Scientist: The target is a DUF523 domain-containing protein from Bacteria, and the chain shown may be one domain of it. The binder is an antibody Fv, numbered straight along each chain as shown.

Target sequence: MIFISACLVGQNVRYDGGNKLNNNLKKLVDQGIAKPICPEILGGLSTPRNPAEIVGGDGFDVLENKAKIIDNQGNDVTQEYVNGAMKALDTCQKMNCKTLILKSDSPTCSSENIYTGEFNGNKKQGVGIFSALLIKNGIQVYNEKNYNI

Starting design, VH then VL: VH: EVQLQESGPSLVKPSQTLSLTCSVTGDPKSYYLKSWIRKFPGNKLEYMGYIDKSGNTDYHPSLKSRISITRDTSKNQYYLQLNSVTTEDTATYYCASDTPIVWGAGTTVTVSS VL: DIVLTQSPATLSVTPGDSVSLSCRASQSVGRRVHWYQQKSHESPRLLIKYANRLASGIPSRFSGSGSGTDFTLSINSVETEDFGMYFCQQVFSHLPTFGGGTKLEIK

Predicted structure:
Amino acid sequence: MIFISACLVGQNVRYDGGNKLNNNLKKLVDQGIAKPICPEILGGLSTPRNPAEIVGGDGFDVLENKAKIIDNQGNDVTQEYVNGAMKALDTCQKMNCKTLILKSDSPTCSSENIYTGEFNGNKKQGVGIFSALLIKNGIQVYNEKNYNI
Amino acid sequence: EVQLQESGPSLVKPSQTLSLTCSVTGDPKSYYLKSWIRKFPGNKLEYMGYIDKSGNTDYHPSLKSRISITRDTSKNQYYLQLNSVTTEDTATYYCASDTPIVWGAGTTVTVSS
Amino acid sequence: DIVLTQSPATLSVTPGDSVSLSCRASQSVGRRVHWYQQKSHESPRLLIKYANRLASGIPSRFSGSGSGTDFTLSINSVETEDFGMYFCQQVFSHLPTFGGGTKLEIK
């Protein structure tokens, strides 16, 4: 069983209420090969919601209490994002999932680059909180640009 | 802080089962995976396998027919069982955690008549 | 399996030299590489995590770089305590693998 970021398969779960539909990934869900997952919705975050970025590091630093997830209004939303990522990890492990395809450029799902935490469009190397948890748990993570299934 | 300590026999006869225990302290969250790794004479490292929070395992392909990794979450202990050992299984055995990335002190096991 | 090839197998240096150790993966592993030091009779010590992140308590003379298939551990001004074995590990796949190691020894 493969999980894919819900927004990549057409669910309107992004912070702005939109999606980033990828038709090839949607087909995997339609064929029953994959299931959608959204850690932020599992964490109880609304759609729409304020956009958030990781401040002080990346997802690994958040897990070590060295960084925070801050929304564009200055609210600390770290606990909600961590809780959602933990619930998503639990779901993946109960299904014995070994591979995920996750949205790039996300404080939750990114596996290569994240926004800097300055809310200015600039990016840095790093992973989102869910990708960090998956990697620490031996789960292989791809994004919509590099997946190989 | 997370600490891991391996325990078990230092000598095992060929064809017997090697059983090792990893005791974990200072880890209040048991949902991160635990691994077994061994170092052969000659300094080669082999990742043997892991067990995750839900009890899922994955093993090195060469070991799949004779390895078992299990756990007792109430004791925070992790177990390695390696069946039908030969002298080629002589190694130092480590358990390891990935959150934080920490290795135990290791326990040397000799397989000999 | 993802094969990691470390080179050179042995590197002989004088304290104060700066060195680079290579780890090449048989396929892309992104930045999911750790570096360990192992001295005689000790367990492996984490130096670098995720290609370029210095582990807690590790001196700043150690650094890591690379992504994809080519990774480098650098030691600026080698000190006498730095001699020993160095291993890379990929953690991209659900079954990690190790390189064969590089021995750093005194010239």

Colleague: One caution covers all that follows: the structures and the binding outcomes are computed, and nobody has measured them in a laboratory.

Scientist: Trial 1 is VH D52N, in CDR-H2. Does the binder become more or less sticky toward the target?

Colleague: Much less sticky, according to the prediction, so the starting design remains the incumbent. In the incumbent, D52 rests against Q93 on a target helix. With N52, the model no longer places the side chain reliably, so there is no new contact to read. N is almost the same size as D but has no negative charge, so the charge probably matters here. The contacts don't show why, because Q93 is itself neutral.

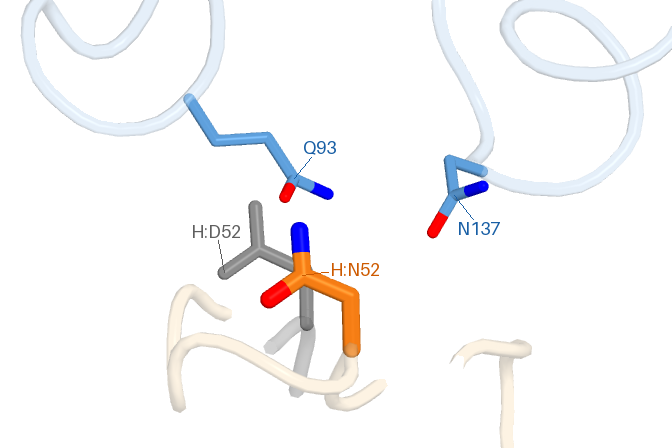
Close-up of VH D52N, with the old side chain in gray, the new one in orange and the target's residues, Q93 and N137, in blue. Each close-up shows one of several predicted models, with close polar atoms joined by dashes; the text counts only contacts that most of the models share.

Scientist: Trial 2 is VH I101Q, in CDR-H3. What is the net effect on binding?

Colleague: A large net gain in predicted binding, so the design with Q101 becomes the incumbent. The contacts don't explain it: neither I101 nor Q101 holds a steady contact with the target. What does change is the character of the side chain, from greasy to polar. Any benefit is therefore likely to be indirect, but the model doesn't show what it is.

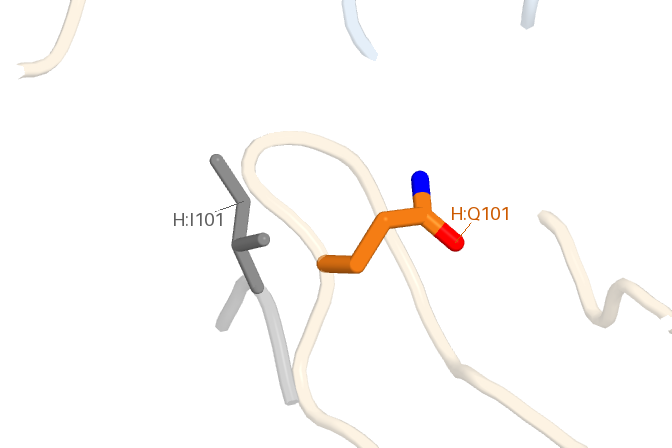
Close-up of VH I101Q, where no target residue is close enough to be drawn.

Scientist: Trial 3 moves to the light chain: VL R32K, in CDR-L1. Would the binder bind better or worse?

Colleague: Far worse, by the prediction, and the incumbent stays. R32 hydrogen-bonds to the backbone of the target's S111 and V141 and also lies against I135. K32 keeps only the bond to V141's backbone. Elsewhere, the backbone of VH L33 picks up a hydrogen bond to N137, which evidently doesn't make up for the loss. Both side chains are positive, so charge alone can't be what R32 supplies. The likelier loss is the wider set of contacts that the larger R makes.

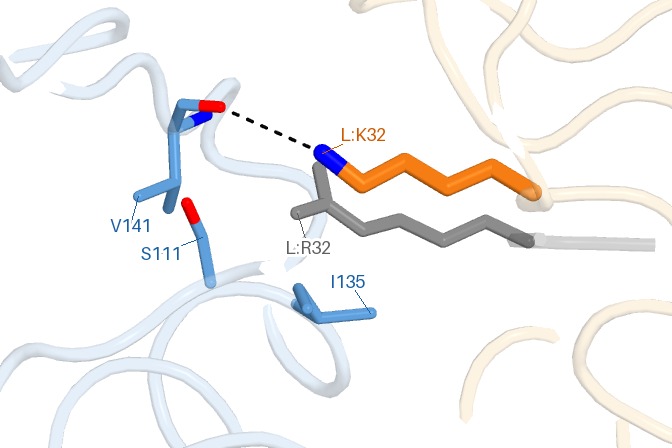
Close-up of VL R32K with the target's S111, I135 and V141.

Scientist: Trial 4 is VL F92W, in CDR-L3. Is the binder more sticky, less sticky or unchanged?

Colleague: About equally sticky, the model expects, so the incumbent is kept. F92 sits against Q140 and Y142, both on a target strand. W92 gives up Q140 but still packs against Y142. One aromatic side chain has replaced another, and keeping a ring against Y142 may be enough to hold the predicted affinity level.

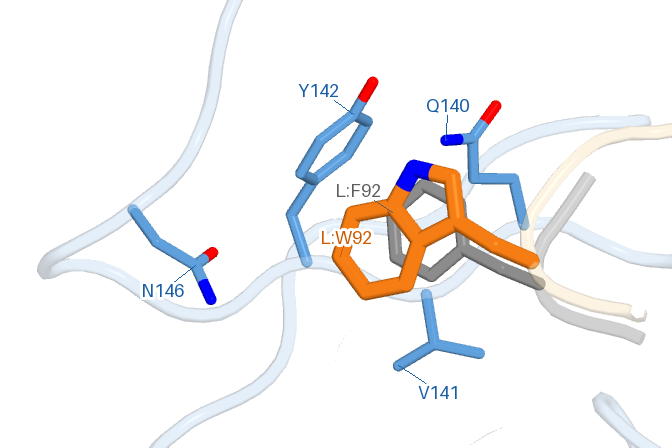
Close-up of VL F92W with the target's Q140, V141, Y142 and N146.

Scientist: Trial 5 returns to CDR-L1 with VL R32W. What is the net effect this time?

Colleague: No clear net effect on predicted binding, and the incumbent stands. W32 loses both of R32's hydrogen bonds, to the backbones of S111 and V141. In exchange it packs against F60, V127 and I135, where R32 touched only I135 of those three. So this position seems to accept two different solutions: R's mix of hydrogen bonds and packing, or a broad aromatic surface against greasy neighbors. K, from trial 3, offers neither in full.

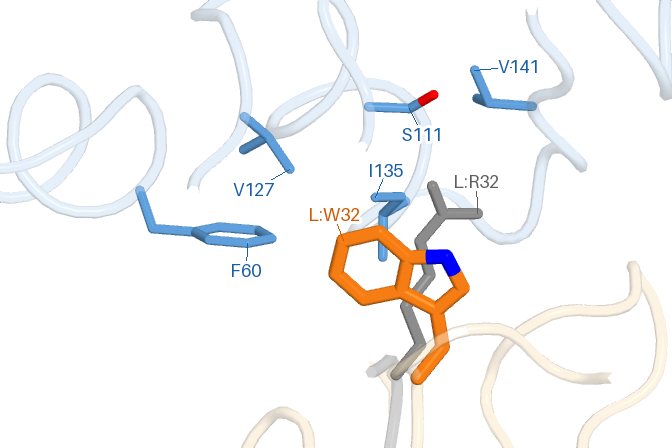
Close-up of VL R32W with the target's F60, S111, V127, I135 and V141.

Scientist: Trial 6 is VL F92L, at the CDR-L3 position where W has already been tried. Better or worse?

Colleague: Worse, apparently, so F92 stays in the incumbent. F92 packs against the target's Q140 and Y142. L92 loses Y142 and makes only a marginal contact with Q140. L is greasy like F, but smaller and without a ring. Set beside the W result, this suggests that the position needs an aromatic side chain facing Y142, and that being greasy is not sufficient.

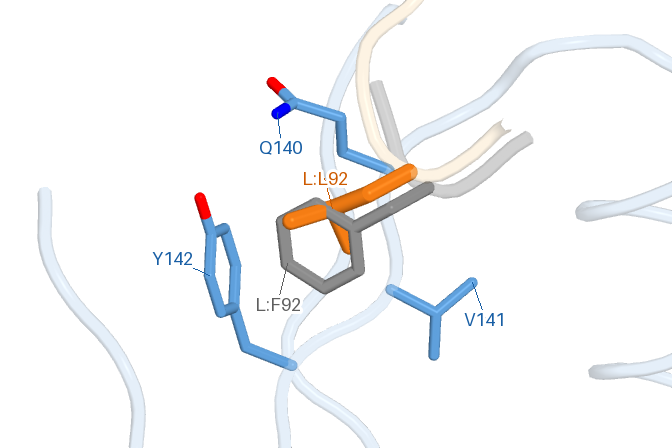
Close-up of VL F92L with the target's Q140, V141 and Y142.

Scientist: Trial 7 is VH Y50F, in CDR-H2. How does the stickiness change?

Colleague: It hardly does: the prediction is about the same, and the incumbent is unchanged. Y50 hydrogen-bonds to K98 in a target loop. F50 has no hydroxyl to make that bond, and it only grazes N137 and G138. Meanwhile VH D58 forms a salt bridge with K98. That new charge pairing may offset the lost hydrogen bond, which would explain why removing the hydroxyl costs so little here.

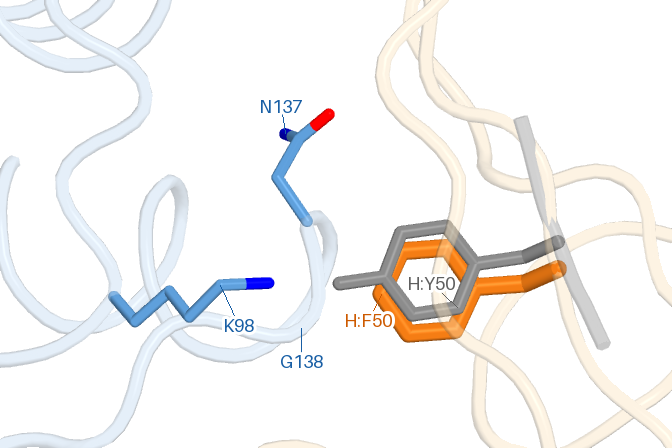
Close-up of VH Y50F with the target's K98, N137 and G138.

Scientist: Trial 8 is VH N56Y, also in CDR-H2. What is the net effect on binding?

Colleague: A large net loss in predicted binding, so N56 is retained. N56 does two things in the incumbent: it hydrogen-bonds to the backbone of Q93 and packs against N96. Y56 still packs against N96 and adds K98, but the bond to Q93's backbone is gone. More surface contact doesn't rescue the design. A plausible reading is that a bulky ring is a poor replacement for a compact polar side chain at this spot.

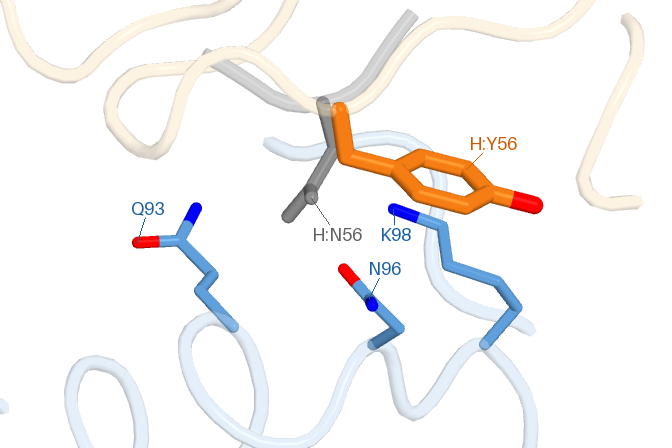
Close-up of VH N56Y with the target's Q93, N96 and K98.

Scientist: Trial 9 is VH D52L, at the position from trial 1. Does the binder bind better or worse?

Colleague: Far worse, the model predicts, and the incumbent keeps D52. L52 leaves Q93 and packs against N137 instead. The surroundings shift too. VH D58 gains a salt bridge with K98, but VH Y50 loses its hydrogen bond to K98, VH N56 loses its packing on N96, and VL K49 loses its salt bridge with E64. N and L differ in size and greasiness, yet both lack D's negative charge, and both are predicted to be far worse. That strengthens the inference that the charge matters.

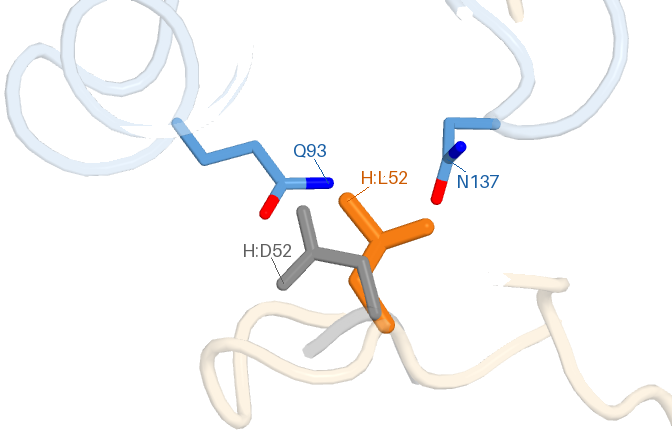
Close-up of VH D52L with the target's Q93 and N137.

Scientist: Trial 10 is VH S54R, close by in CDR-H2. More sticky or less?

Colleague: Stickier, by the prediction, so the design with R54 becomes the incumbent, still carrying Q101. S54 only packs against Q93. R54 keeps that contact, adds packing on K94 and forms a salt bridge with D90, all on the same target helix. There are costs: R54 sits near the like charge of K94, and VH D52 loses its packing on Q93. The probable reason for the gain is that a long, positive side chain can pair with the acidic D90, which S cannot do.

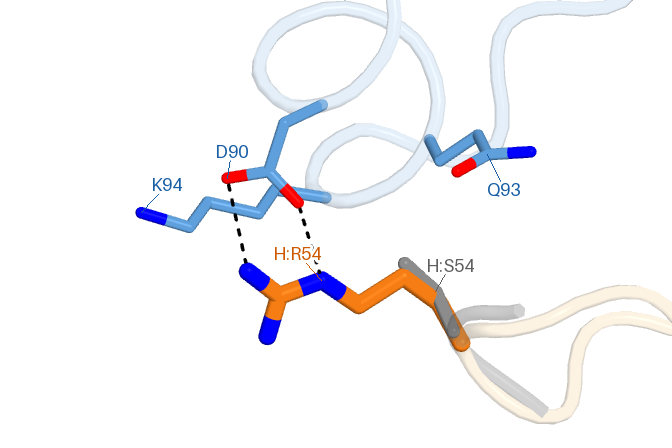
Close-up of VH S54R with the target's D90, Q93 and K94.

Scientist: Trial 11 is VH Y31F, in CDR-H1. What is the net effect?

Colleague: Essentially none in the prediction, so the incumbent stays as it is. Y31 packs against M86 on a target helix. F31 does the same and also reaches L133. The only chemical difference is the hydroxyl, and no target contact is seen for it in the incumbent. The ring against M86 is probably the useful part.

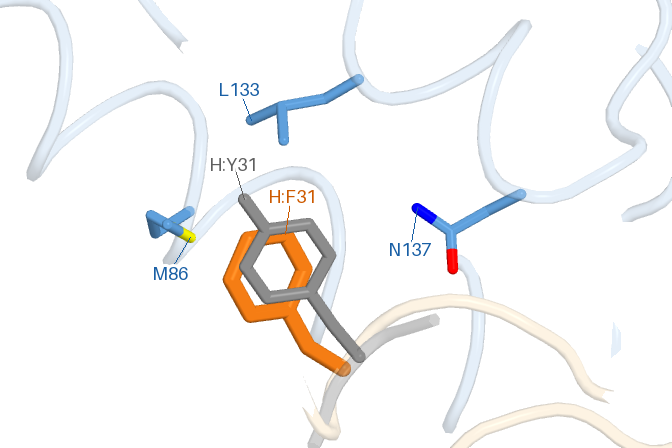
Close-up of VH Y31F with the target's M86, L133 and N137.

Scientist: Trial 12 is VH N56H, at the position where Y was tried in trial 8. Better or worse?

Colleague: Worse, the prediction says, though not by as much as Y56 appeared to be. N56 remains in the incumbent. The contacts don't account for this one. H56 keeps both the hydrogen bond to Q93's backbone and the packing on N96. Elsewhere, VH K53 gains packing on Q93 and VL R31 gains a hydrogen bond to Q125, so on paper nothing is lost. What H and Y share is a ring bulkier than N's side chain, so limited room is a possible cause, but only a tentative one.

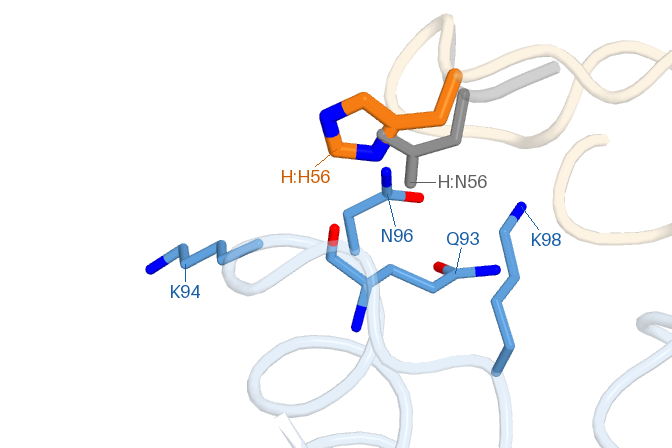
Close-up of VH N56H with the target's Q93, K94, N96 and K98.

Scientist: Trial 13 is VL G30Q, in CDR-L1. Does the binder become stickier or less so?

Colleague: Stickier, as modelled, so Q30 joins Q101 and R54 in a new incumbent. G30 has no side chain to offer and makes no steady contact with the target. Q30 hydrogen-bonds to the backbone of V141, on the edge of the site covered by the light chain. VH D52 also regains its packing on Q93. The likely reason for the gain is simply that a polar side chain now bonds where there was none before.

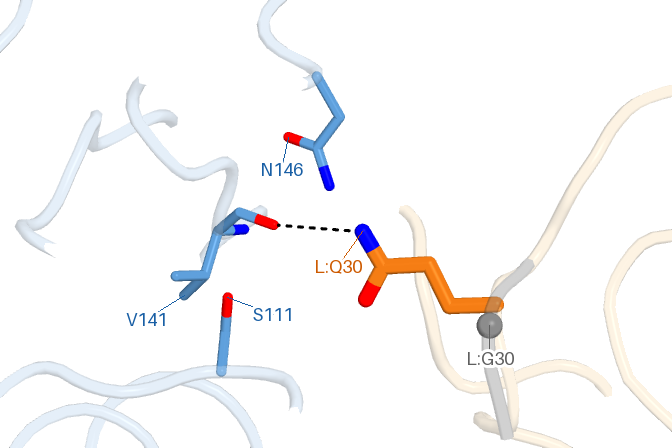
Close-up of VL G30Q with the target's S111, V141 and N146.

Scientist: Trial 14 is VL Y50H, in CDR-L2. What is the net effect on binding?

Colleague: No real net effect is predicted, and the incumbent keeps Y50. Y50 packs against F60 and I135, both on target helices. H50 holds on to F60 and lets go of I135. Since H also has an aromatic ring, the contact with F60 may be what counts, with I135 adding little.

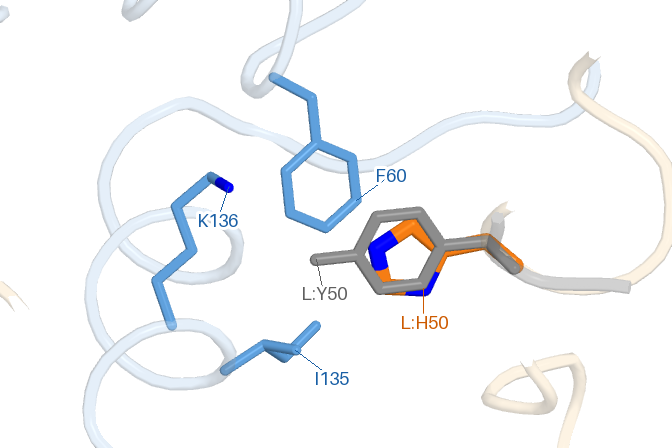
Close-up of VL Y50H with the target's F60, I135 and K136.

Scientist: Trial 15 is VH D58E, in CDR-H2. Would the binder bind better or worse?

Colleague: Neither: it should be similar, going by the prediction, so D58 stays in the incumbent. D58 makes a salt bridge with the target's K98. E58 makes the same salt bridge and also packs against K98. Both side chains are acidic, and the extra length of E seems to bring no further benefit once the charges are paired.

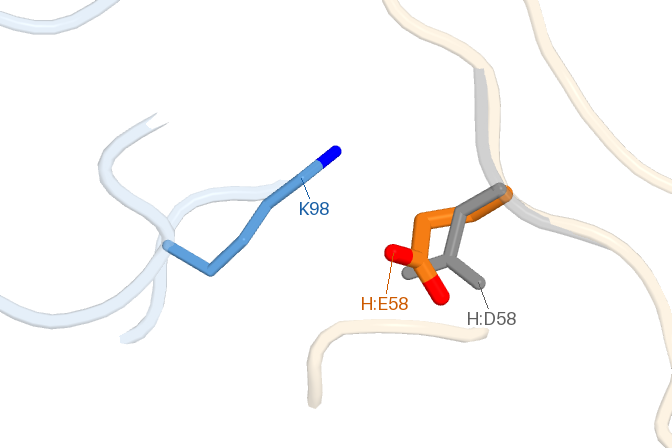
Close-up of VH D58E with the target's K98.

Scientist: Trial 16 is VH K53R, again in CDR-H2. How does the stickiness change?

Colleague: It stays about the same in the prediction, and K53 remains in the incumbent. That may look odd, because K53 barely reaches Q93, while R53 forms a salt bridge with D90 and both hydrogen-bonds to and packs against Q93. One loss is seen elsewhere: VH K29 gives up its hydrogen bond to the backbone of L63. It may also be that D90 is already paired with R54, so a second positive partner adds little.

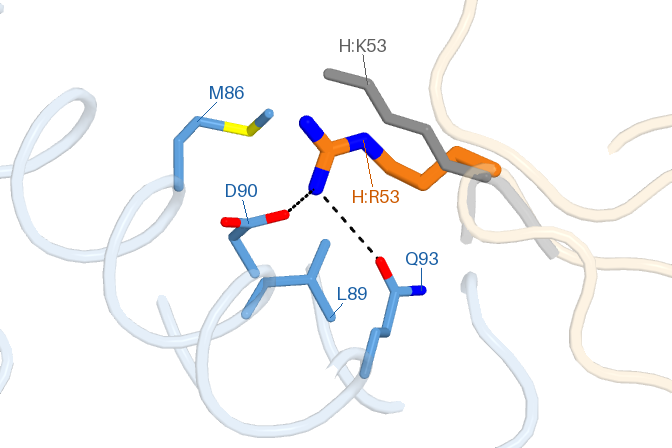
Close-up of VH K53R with the target's M86, L89, D90 and Q93.

Scientist: Trial 17 is VH Y31W, at the CDR-H1 position where F was tried. What is the net effect?

Colleague: No net effect to speak of in the prediction, so Y31 stays. In this incumbent, Y31 packs against M86 and L133, and its backbone hydrogen-bonds to N137. W31 keeps only M86. Y, F and W all place an aromatic ring on M86 and all come out level, so that shared contact is probably the main contribution of this position.

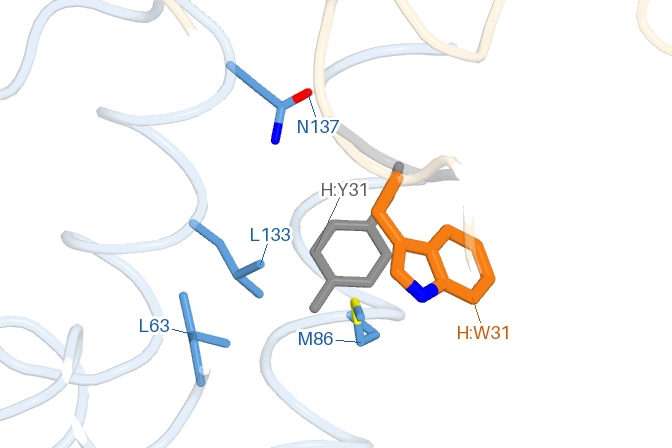
Close-up of VH Y31W with the target's L63, M86, L133 and N137.

Scientist: Which design stands at the end, then?

Colleague: The incumbent from trial 13, which carries VH I101Q, VH S54R and VL G30Q. It is predicted to bind far better than the starting design.

Final design, VH then VL: VH: EVQLQESGPSLVKPSQTLSLTCSVTGDPKSYYLKSWIRKFPGNKLEYMGYIDKRGNTDYHPSLKSRISITRDTSKNQYYLQLNSVTTEDTATYYCASDTPQVWGAGTTVTVSS VL: DIVLTQSPATLSVTPGDSVSLSCRASQSVQRRVHWYQQKSHESPRLLIKYANRLASGIPSRFSGSGSGTDFTLSINSVETEDFGMYFCQQVFSHLPTFGGGTKLEIK

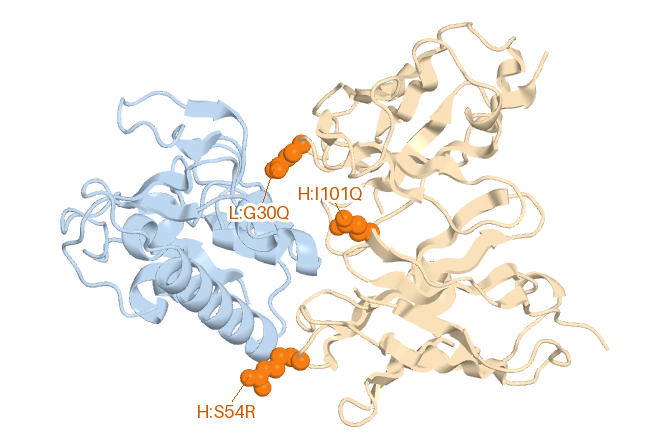
The whole final complex, with the target in pale blue, the binder in pale orange and the side chains that differ from the start shown as orange spheres.

Scientist: What does this target want from a binder?

Colleague: The predictions favor matching its charges first. Along the helix that carries D90 and Q93, they favor a long positive side chain at VH 54 to pair with D90. At VH 52 they favor keeping D, since both uncharged replacements look far worse. At VH 58 either acid serves, because both pair with K98.

Next come the aromatic positions. VH 31 does equally well with Y, F or W against M86. VL 92 favors F or W facing Y142, and L is the one to avoid. VL 50 accepts Y or H against F60.

Hydrogen bonds to the target's backbone also matter. VH 56 favors the compact N, and the bulkier Y and H are best avoided, though the contacts explain only the Y result. VL 30 gains from Q, which reaches V141. VL 32 works with R or with W, but not with K.

Some positions are forgiving: VH 50 tolerates losing its hydroxyl, and VH 53 takes K or R. Two doubts remain. Q at VH 101 brings a large predicted gain that no contact explains, so it is a weak basis for a general rule. And VL K49 and VL R53 form salt bridges with the target's E64 and D58 in the final model, but neither is mutated in any trial, so their importance is only suggested.